# Lecture notes: a helical minibinder on arsenate reductase

The surface covered by the binder in these notes was a patch of helices and the loops beside them. Its centre was largely hydrophobic, built from small and medium-sized side chains, and acidic residues lay close by. A patch like this offers a binder two kinds of interaction: burial of greasy side chains, and pairing of positive charges with negative ones.

The target was arsenate reductase from Gammaproteobacteria, an enzyme that reduces arsenate to arsenite. The binder was a 91-residue minibinder made of three helices. All structures shown were modelled, and every effect on binding is a computed judgement, taken from how a structure prediction model rated the interface; nothing was measured, and real binding remains unknown.

Target sequence: MTLYGIANCDTIKKTRQWLNDQQVPYAFHDYKKQGIDAKLATQMLQALPLDELINKRGTTWRKLPAQVQTEFSADTALALMLAQPSVIRRPVLSDGQHWIVGHDEARLSAFIARKS

Starting binder sequence: SSEEREELRREIEELRREVREIRREAEREGGDDPSIRKLLEDMLKDLKKIRGESIEEQREDLEFLKALAIIALILVRRKRRRRRRRGGRSQ

Modelled complex:
Amino acid sequence: MTLYGIANCDTIKKTRQWLNDQQVPYAFHDYKKQGIDAKLATQMLQALPLDELINKRGTTWRKLPAQVQTEFSADTALALMLAQPSVIRRPVLSDGQHWIVGHDEARLSAFIARKS
Amino acid sequence: SSEEREELRREIEELRREVREIRREAEREGGDDPSIRKLLEDMLKDLKKIRGESIEEQREDLEFLKALAIIALILVRRKRRRRRRRGGRSQ
Repeated sequence: MTLYGIANCDTIKKTRQWLNDQQVPYAFHDYKKQGIDAKLATQMLQALPLDELINKRGTTWRKLPAQVQTEFSADTALALMLAQPSVIRRPVLSDGQHWIVGHDEARLSAFIARKS
Repeated sequence: SSEEREELRREIEELRREVREIRREAEREGGDDPSIRKLLEDMLKDLKKIRGESIEEQREDLEFLKALAIIALILVRRKRRRRRRRGGRSQ
């Protein structure tokens, strides 16, 4: 189980606490320290809906020119994720095969229950 | 710090060259999309006026503009692909 995000993020801190309370062991992948490469970003884009994966409520999205927002799709999302991983909605959680995004406790509970 | 400023200035100039190349590619397609042209021109203006009071803030602005340059190239090439499908029928 790998949790992806930025360590100094309130949502990530909430998810880490929730995983600890559920006694689920996990590794933490910090985008600021470890980065994100095209292979990892492509896996996320293939596994998760674009509208769920990209944080359209954050500063990075709002700074994008309107033309970029209007023409947004998987190929431009890949470029943005590699350069600005803060645009990736937090948290992202994976067991190596299955992926989930967002801190929704019902969905997270179902996700960890299906593993094994 | 003065080495950091010098490196930042070199990166800005390099990105300005890259954005100008993207603009030339967009213009070569012969019916340049006004919205893509505006994107590229705004990026060139922003590169002349990198905002931020510290080197770190200027670097953050530069990294965002680098991402926009990659995205702009994708959009230019996507537009070229669409135009070739439609415009190739003019024969």

On the target, the hydrophobic part of the site included Leu64, Pro65, Val68, Ala79, Leu80 and Ala83. The acidic residues were Glu71 and Asp75, with polar Gln67, Ser73 and Thr76 nearby.

Helix 3 of the binder supplied most of the modelled contacts. Its Phe64, Leu68, Ile70, Ile71, Ile74 and Leu75 lay against the target, while its Arg78 and Arg82 reached the acidic residues. Helix 2 contributed Ser35 and Leu39. Helix 1 made no steady contact.

Each candidate below was compared with the template, meaning the best design so far, which at first was the starting design. Each substitution is written as "p." followed by the old residue, its position and the new residue. All of them are in the binder.

## p.Leu39Trp + p.Leu68Ile + p.Ile74Leu + p.Arg78Phe

In the template, Leu39 on helix 2 rested against the target's Pro65 and Val68. The other three sites were on helix 3. Leu68 touched the target's Pro65, and Ile74 touched its Asp75 and Thr76. Arg78 formed salt bridges with the target's Glu71 and Asp75, and its side chain also hydrogen-bonded to Ser73 and to the backbone of Glu71.

Owing to these four substitutions, the complex was predicted to weaken by a large margin, and the template was kept. The model did not place this candidate reliably, so no new contacts can be read. Phenylalanine has no charge to offer the target's acids, which may have contributed, but the four changes were never separated.

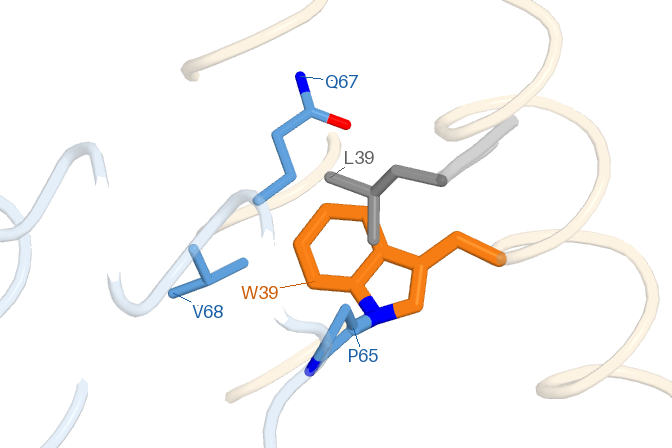
Close-up of p.Leu39Trp, with the old side chain in gray, the new one in orange and the target's Pro65, Gln67 and Val68 in blue. The close-ups each come from a single predicted structure, whose polar contacts are dashed; only those that persist from model to model count as bonds in the text.

## p.Leu75Phe

Leu75, on helix 3, lay against the target's Glu71 in the template.

With variant p.Leu75Phe on the binder, predicted affinity decreased relative to the running best, so Leu75 stayed. The new ring touched more of the target: Gln67, Val68, Glu71 and Thr76. Meanwhile, the binder's Arg78 lost both its salt bridge and its hydrogen bond to Glu71. The bulkier aromatic side chain probably disturbed that neighbouring charge pairing, and the extra contact did not make up for it.

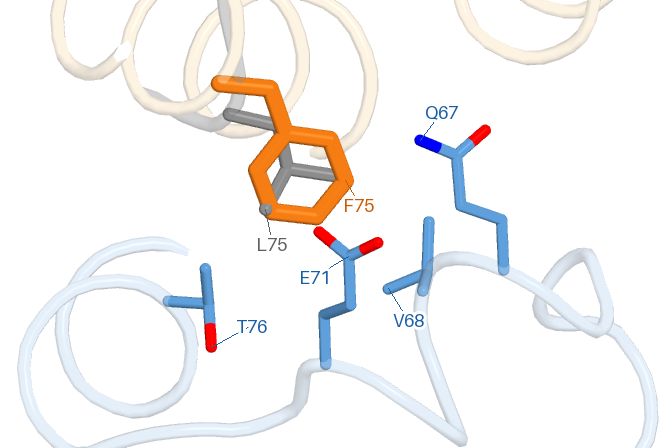
Close-up of p.Leu75Phe with the target's Gln67, Val68, Glu71 and Thr76.

## p.Ser35Leu + p.Ala67Ser + p.Ile71Phe + p.Ile74Arg

Ser35, on helix 2, touched the target's Gln67 and hydrogen-bonded to it through its own backbone. On helix 3, Ala67 only grazed the target's Ala83, Ile71 sat against Val68 and Thr76, and Ile74 met Asp75 and Thr76.

The four-substitution variant was predicted to lose a great deal of affinity for the target, and none of its changes was retained. Its modelled position was too uncertain to reveal what the new side chains did. Changing the size of one hydrophobic residue and the polarity of another may have upset the greasy contact, but the blame cannot be divided among the four.

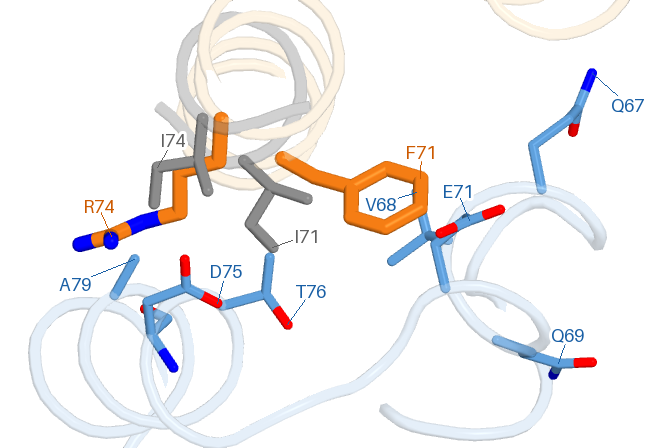
Close-up of p.Ile71Phe and p.Ile74Arg, laid onto the template's pose, with the target's Gln67, Val68, Gln69, Glu71, Asp75, Thr76 and Ala79.

## p.Ile71Leu

This candidate returned to position 71 alone. The template's Ile71 touched the target's Val68 and Thr76.

As a result of p.Ile71Leu, affinity toward the target was predicted to be gained, and Leu71 was carried forward into the template. The new side chain kept both earlier contacts and added the target's Ala79 and Leu80, while the binder's Ile70 lost its own contact with Ala79. Leucine and isoleucine have the same number of atoms, so the likely advantage was one of shape rather than bulk.

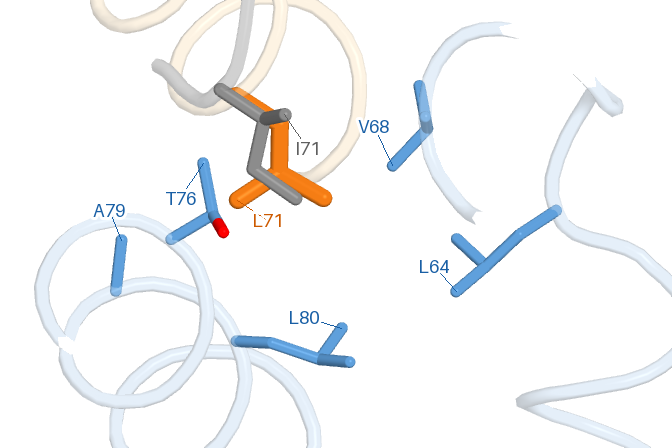
Close-up of p.Ile71Leu with the target's Leu64, Val68, Thr76, Ala79 and Leu80.

## p.Ser35Gln

In the updated template, Ser35 on helix 2 still hydrogen-bonded to the target's Gln67 through its backbone.

Owing to p.Ser35Gln, the complex was predicted to stay about as intact as before, and the template kept its serine. Gln35 preserved the hydrogen bond and laid its longer side chain against the target's Gln67. Since the bond came from the binder's backbone, it could plausibly survive a change of side chain. The added contact brought no clear predicted benefit.

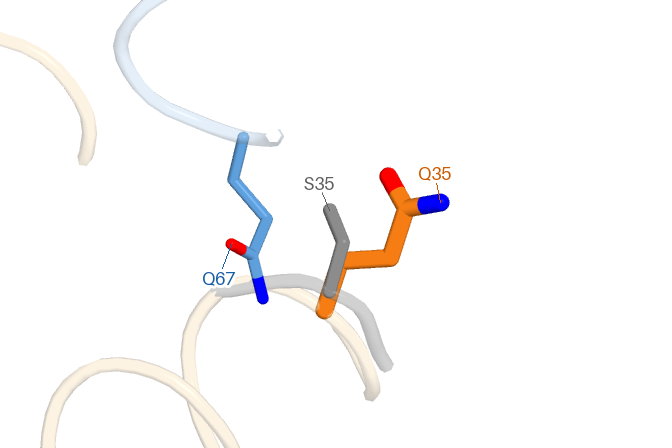
Close-up of p.Ser35Gln with the target's Gln67.

## p.Lys38Pro + p.Ala67His + p.Leu68Met + p.Arg82Leu

Lys38, on helix 2, made only slight contact with the target's Gln67. On helix 3, Ala67 brushed Ala83 and Gln84, Leu68 rested against Pro65, and Arg82 held a salt bridge with Glu71.

With this variant on the binder, predicted affinity decreased greatly relative to the running best, and the template was unchanged. The interface could not be modelled dependably, which leaves the new contacts unknown. Proline tends to disrupt helices, so its presence in helix 2 is one possible cause. The loss of Arg82's charge is another, and the two cannot be told apart here.

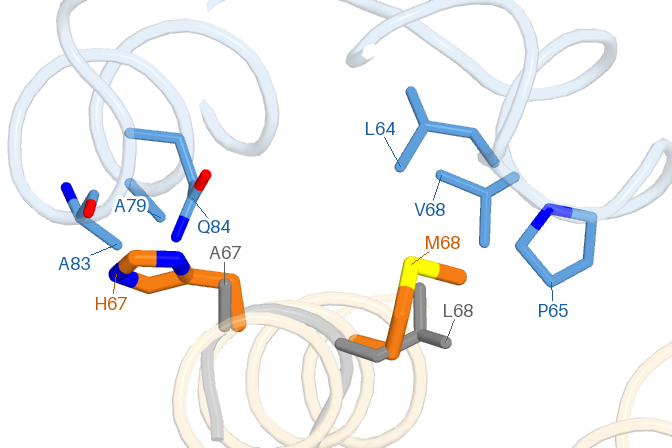
Close-up of p.Ala67His and p.Leu68Met, laid onto the template's pose, with the target's Leu64, Pro65, Val68, Ala79, Ala83 and Gln84.

## p.Lys38Ser + p.Leu39Met + p.Arg78His + p.Arg82His

Two of these sites were on helix 2: Lys38, with its faint touch on the target's Gln67, and Leu39, against Pro65 and Val68. The other two were the helix 3 arginines. Arg78 paired with Glu71 and Asp75 and hydrogen-bonded to Ser73 and the backbone of Glu71, while Arg82 paired with Glu71.

The variant was predicted to lose much of its affinity for the target, and both arginines remained in the template. No trustworthy arrangement emerged from the model. Histidine is shorter than arginine and mostly uncharged at neutral pH, so weaker pairing with the target's acids is a reasonable suspicion, though the helix 2 changes may also have mattered.

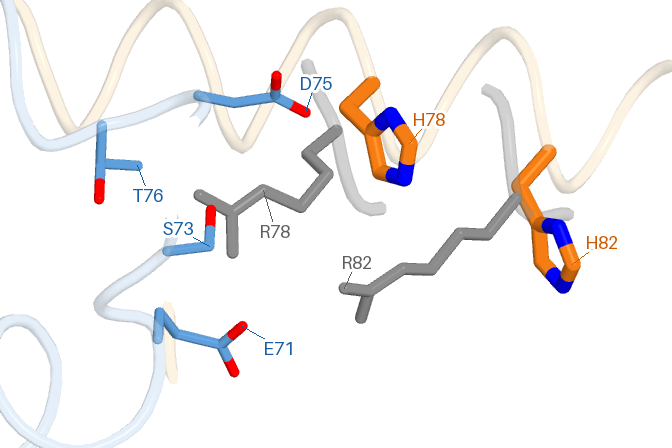
Close-up of p.Arg78His and p.Arg82His with the target's Glu71, Ser73, Asp75 and Thr76.

## p.Glu63Ile

Glu63, in the earlier part of helix 3, had only marginal contact with the target's Gln84.

As a result of p.Glu63Ile, affinity toward the target was predicted to be lost, and the glutamate was kept. Ile63 was no better engaged, making fleeting contact with the target's Ala83 and Gln84. These small differences do not explain the result.

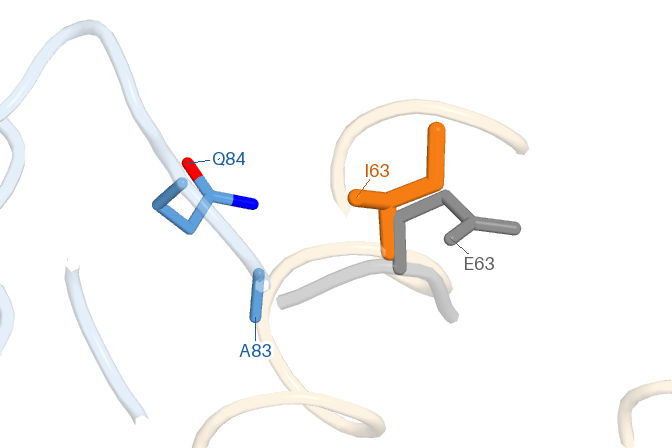
Close-up of p.Glu63Ile with the target's Ala83 and Gln84.

## p.Ala67Gly

Ala67, on helix 3, came close to the target's Ala83 and Gln84 without making firm contact with either.

Owing to p.Ala67Gly, the complex was predicted to weaken substantially, and Ala67 stayed. The model gave no dependable placement for this candidate. The change removed just one methyl group, but glycine makes a helix more flexible, and loosening the helix that carries most of the interface is a likely reason.

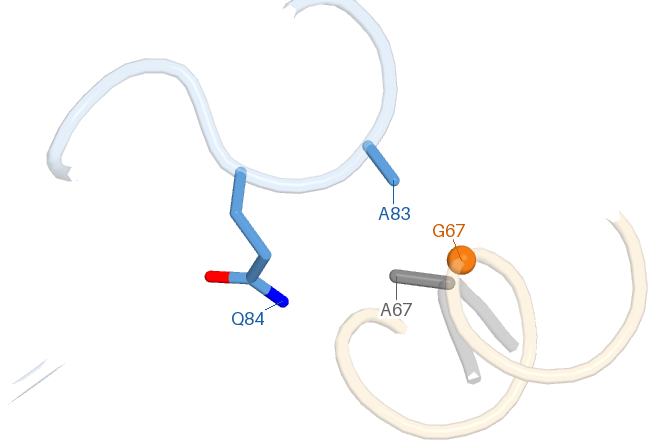
Close-up of p.Ala67Gly with the target's Ala83 and Gln84.

## p.Arg81His

Arg81, on helix 3, had a weak contact with the target's Asp75.

With variant p.Arg81His on the binder, predicted affinity roughly matched that of the running best, and the arginine was retained. His81 made no steady contact with the target. The old contact was slight, so its loss probably cost little.

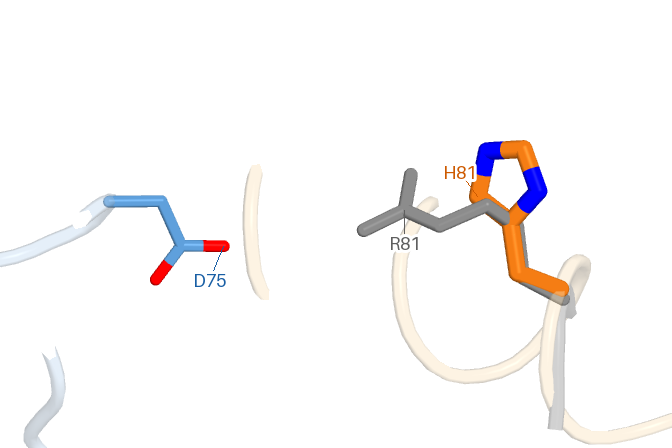
Close-up of p.Arg81His with the target's Asp75.

## p.Ala67Val + p.Leu68Met + p.Leu71Ile + p.Arg81Ile

All four sites were on helix 3. Ala67 was loosely placed near the target's Ala83 and Gln84, Leu68 touched Pro65, and Arg81 hovered near Asp75. Leu71 covered Val68, Thr76, Ala79 and Leu80.

The variant was predicted to lose affinity for the target by a wide margin, so the template did not change. Some contacts grew: Val67 met the target's Ala83, Met68 reached Leu64 as well as Pro65, and the binder's Leu75 gained Thr76. Ile71, however, kept only Val68 and Thr76, and Ile81 had no steady partner. The narrower contact at position 71 may have contributed, but this candidate does not isolate it.

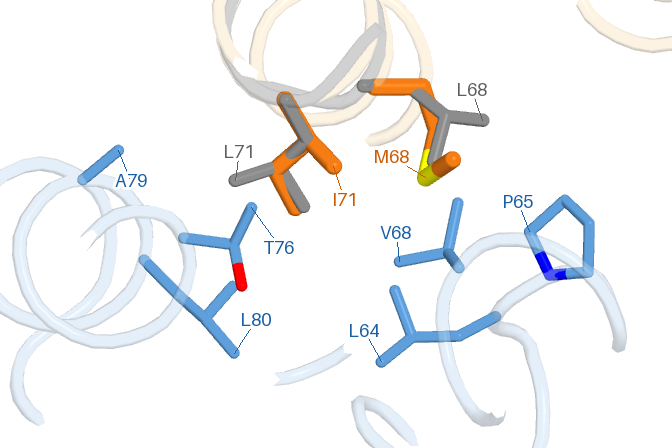
Close-up of p.Leu71Ile and p.Leu68Met with the target's Leu64, Pro65, Val68, Thr76, Ala79 and Leu80.

## p.Phe64Thr + p.Leu68Phe + p.Leu71Ala + p.Leu75Lys

These substitutions fell along the hydrophobic face of helix 3. Phe64 lay over the target's Lys63 and Leu64, Leu68 over Pro65, and Leu71 over Val68, Thr76, Ala79 and Leu80. Leu75 touched Val68 and Glu71.

As a result of the four changes, much affinity toward the target was predicted to be lost, and all four original residues stayed. The binder's position was not reliably modelled. Threonine and alanine are smaller than the residues they replaced, and lysine is charged, so a depleted hydrophobic face is the probable reason, with no single change identified as responsible.

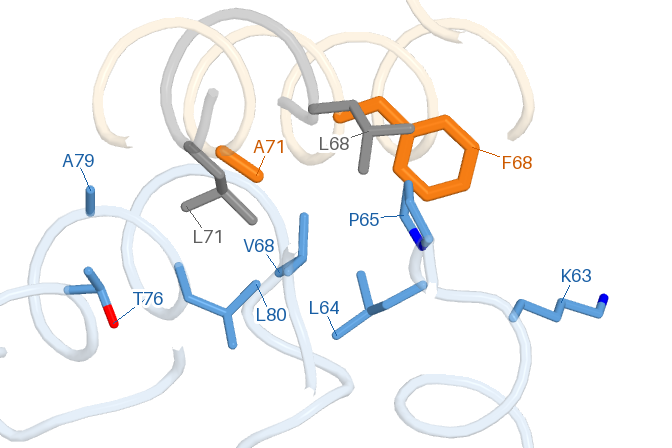
Close-up of p.Leu71Ala and p.Leu68Phe with the target's Lys63, Leu64, Pro65, Val68, Thr76, Ala79 and Leu80.

## p.Leu39Ile + p.Glu63His + p.Ala67Tyr + p.Arg82Tyr

Leu39, on helix 2, contacted the target's Pro65 and Val68. On helix 3, Glu63 and Ala67 sat at the margin of contact, the first near Gln84 and the second near Ala83 and Gln84, while Arg82 paired with Glu71.

Owing to these substitutions, the complex was predicted to weaken severely, and the template was left alone. Again the modelled interface was too uncertain to interpret. Tyrosine is far larger than alanine and lacks arginine's positive charge, so either tyrosine could have done harm; the candidate cannot say which.

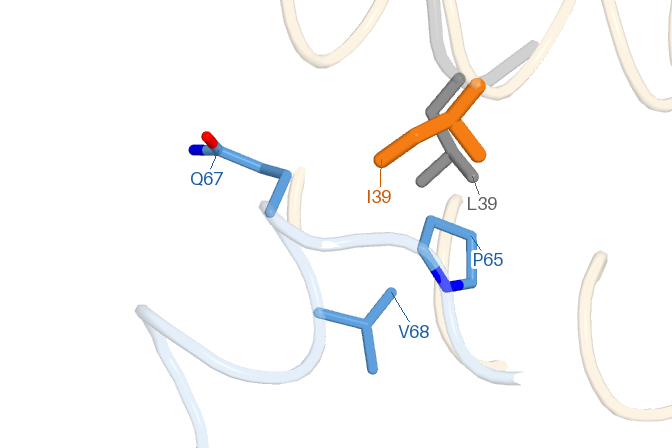
Close-up of p.Leu39Ile with the target's Pro65, Gln67 and Val68.

## p.Glu21Arg + p.Ile50Leu + p.Lys79Arg + p.Gly88Leu

These sites were scattered: Glu21 on helix 1, Ile50 in a loop, and Lys79 and Gly88 on helix 3. None had a steady contact with the target in the template.

With this variant on the binder, predicted affinity increased relative to the running best, and all four substitutions were carried forward. Arg79 formed a salt bridge with the target's Glu71; the other three new residues still made no steady contact. The added charge pairing may account for the gain, but the four were not tested separately.

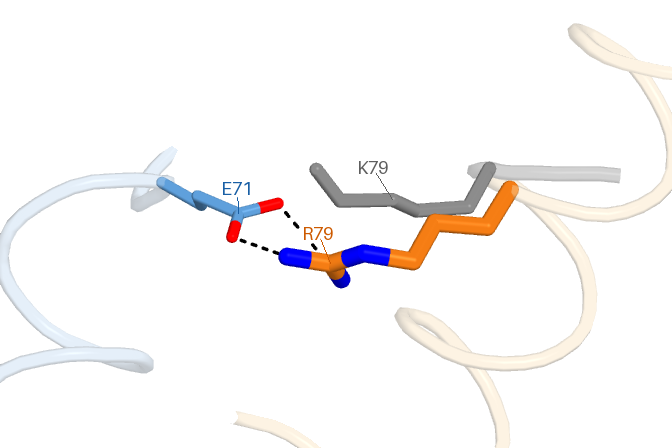
Close-up of p.Lys79Arg with the target's Glu71.

## p.Leu75Phe, on the updated template

The substitution at position 75 was tried again in the new background, where Leu75 touched the target's Val68 and Glu71.

The p.Leu75Phe variant was predicted to lose a large amount of affinity for the target, and leucine was kept. This time there was no reliable placement from which to read contacts. As before, the larger aromatic ring may simply have fitted poorly here.

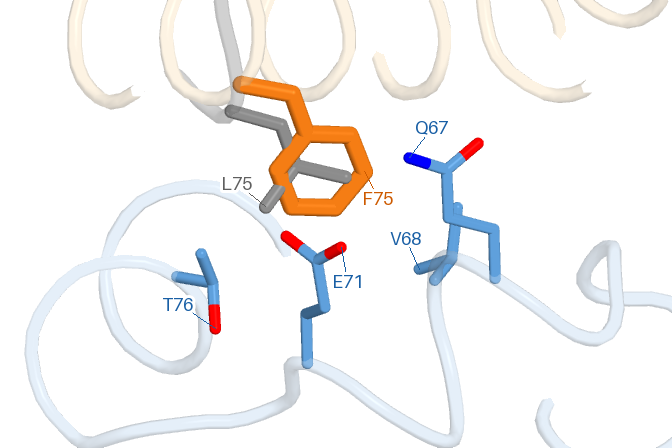
Close-up of p.Leu75Phe with the target's Gln67, Val68, Glu71 and Thr76.

## p.Leu71Ile

This candidate reversed the earlier change at position 71, where Leu71 touched the target's Val68, Thr76, Ala79 and Leu80.

As a result of p.Leu71Ile, affinity toward the target was predicted to be lost, and Leu71 remained. Ile71 kept Val68 and Thr76 but gave up Ala79 and Leu80. Elsewhere, the binder's Leu75 lost Val68, while Ser35 gained contact with Gln67. Leucine's shape again appears to suit this spot better.

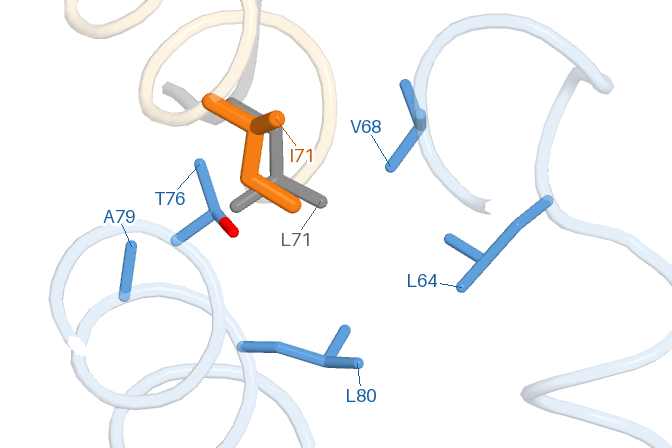
Close-up of p.Leu71Ile with the target's Leu64, Val68, Thr76, Ala79 and Leu80.

## p.Arg20Phe

Arg20, on helix 1, had no steady contact with the target.

Owing to p.Arg20Phe, the complex was predicted to stay essentially as intact as before, and the arginine was kept. Phe20 made no steady contact either, which probably explains the small effect.

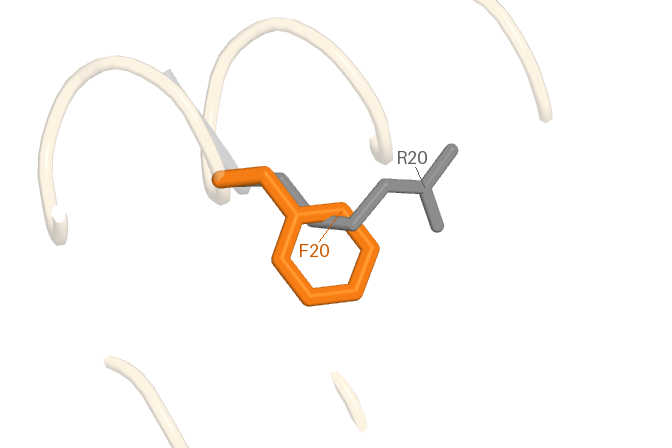
Close-up of p.Arg20Phe, with no target residue near enough to be drawn.

## p.Glu6Arg

Glu6, also on helix 1, was likewise without a steady target contact.

With variant p.Glu6Arg on the binder, predicted affinity about matched the running best, and Glu6 stayed. Even a reversal of charge changed little, presumably because the site lies away from the interface.

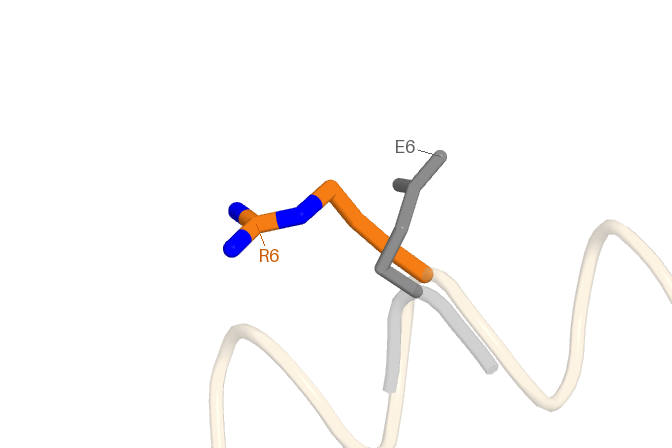
Close-up of p.Glu6Arg, with no target residue near enough to be drawn.

## p.Ser2Gly

Ser2, at the beginning of helix 1, made no steady contact with the target.

The p.Ser2Gly variant was predicted to keep roughly the affinity of the running best, and the template was not altered. Gly2 had no steady contact either, so a small effect is unsurprising.

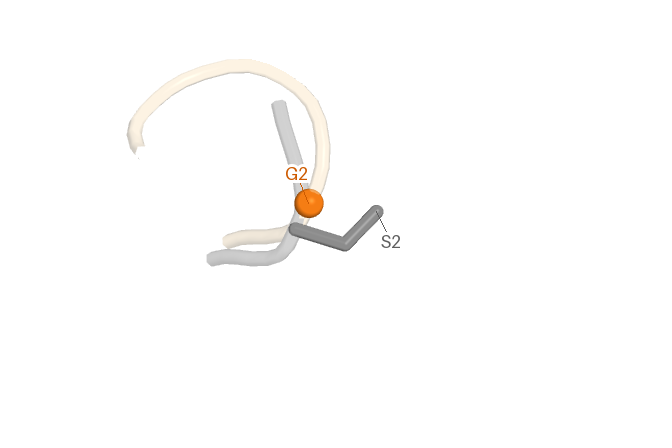
Close-up of p.Ser2Gly, with no target residue near enough to be drawn.

## The overall best design

The best-ranked design was the template carrying p.Ile71Leu together with p.Glu21Arg + p.Ile50Leu + p.Lys79Arg + p.Gly88Leu. It was predicted to bind better than the starting design.

Final binder sequence: SSEEREELRREIEELRREVRRIRREAEREGGDDPSIRKLLEDMLKDLKKLRGESIEEQREDLEFLKALAILALILVRRRRRRRRRRGLRSQ

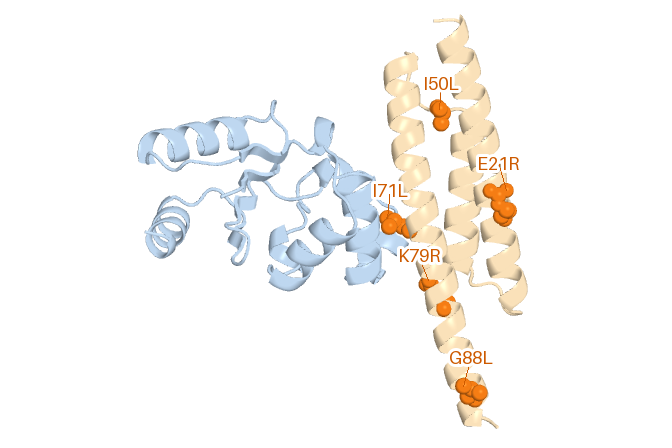
The whole final complex, with the target in pale blue, the binder in pale orange and the side chains that differ from the start as orange spheres.

## What this target wants from a binder

The predictions favor a helix that sets a hydrophobic face against the target's Pro65, Val68, Ala79 and Leu80. Position 71 is the clearest case: leucine was favored over isoleucine in both directions. Position 75 also favors leucine, since phenylalanine alone was predicted to be worse in two backgrounds. Phe64, Leu68 and Ile74 on helix 3, and Leu39 on helix 2, belong to the same greasy contact. Their replacements always came in groups that did badly, so keeping them is prudent rather than proven.

Beside that face, the predictions favor positive charge toward the target's Glu71 and Asp75. Arg78 made the richest set of polar contacts, and Arg79 added a salt bridge in a favorable group. Arg82 paired with Glu71 in the starting design but was not among the steady contacts of the final one. Every replacement of Arg78 or Arg82 came in a group predicted to be far worse, so their separate worth is unsettled.

Position 67 is best left as alanine. Glycine alone was predicted to be much worse, and serine, histidine, valine and tyrosine all appeared in poor groups. Glu63 is also worth keeping, although the contacts do not show why. Position 35 accepted glutamine, in keeping with a hydrogen bond made by the backbone, and position 81 accepted histidine. Single substitutions on helix 1, at positions 2, 6 and 20, had little predicted effect.

The main things to avoid are an aromatic ring at position 75, glycine at position 67 and, more tentatively, loss of the arginines facing the acids or proline within helix 2. More contact is not automatically better: phenylalanine at position 75 touched more of the target and was still predicted to bind less well.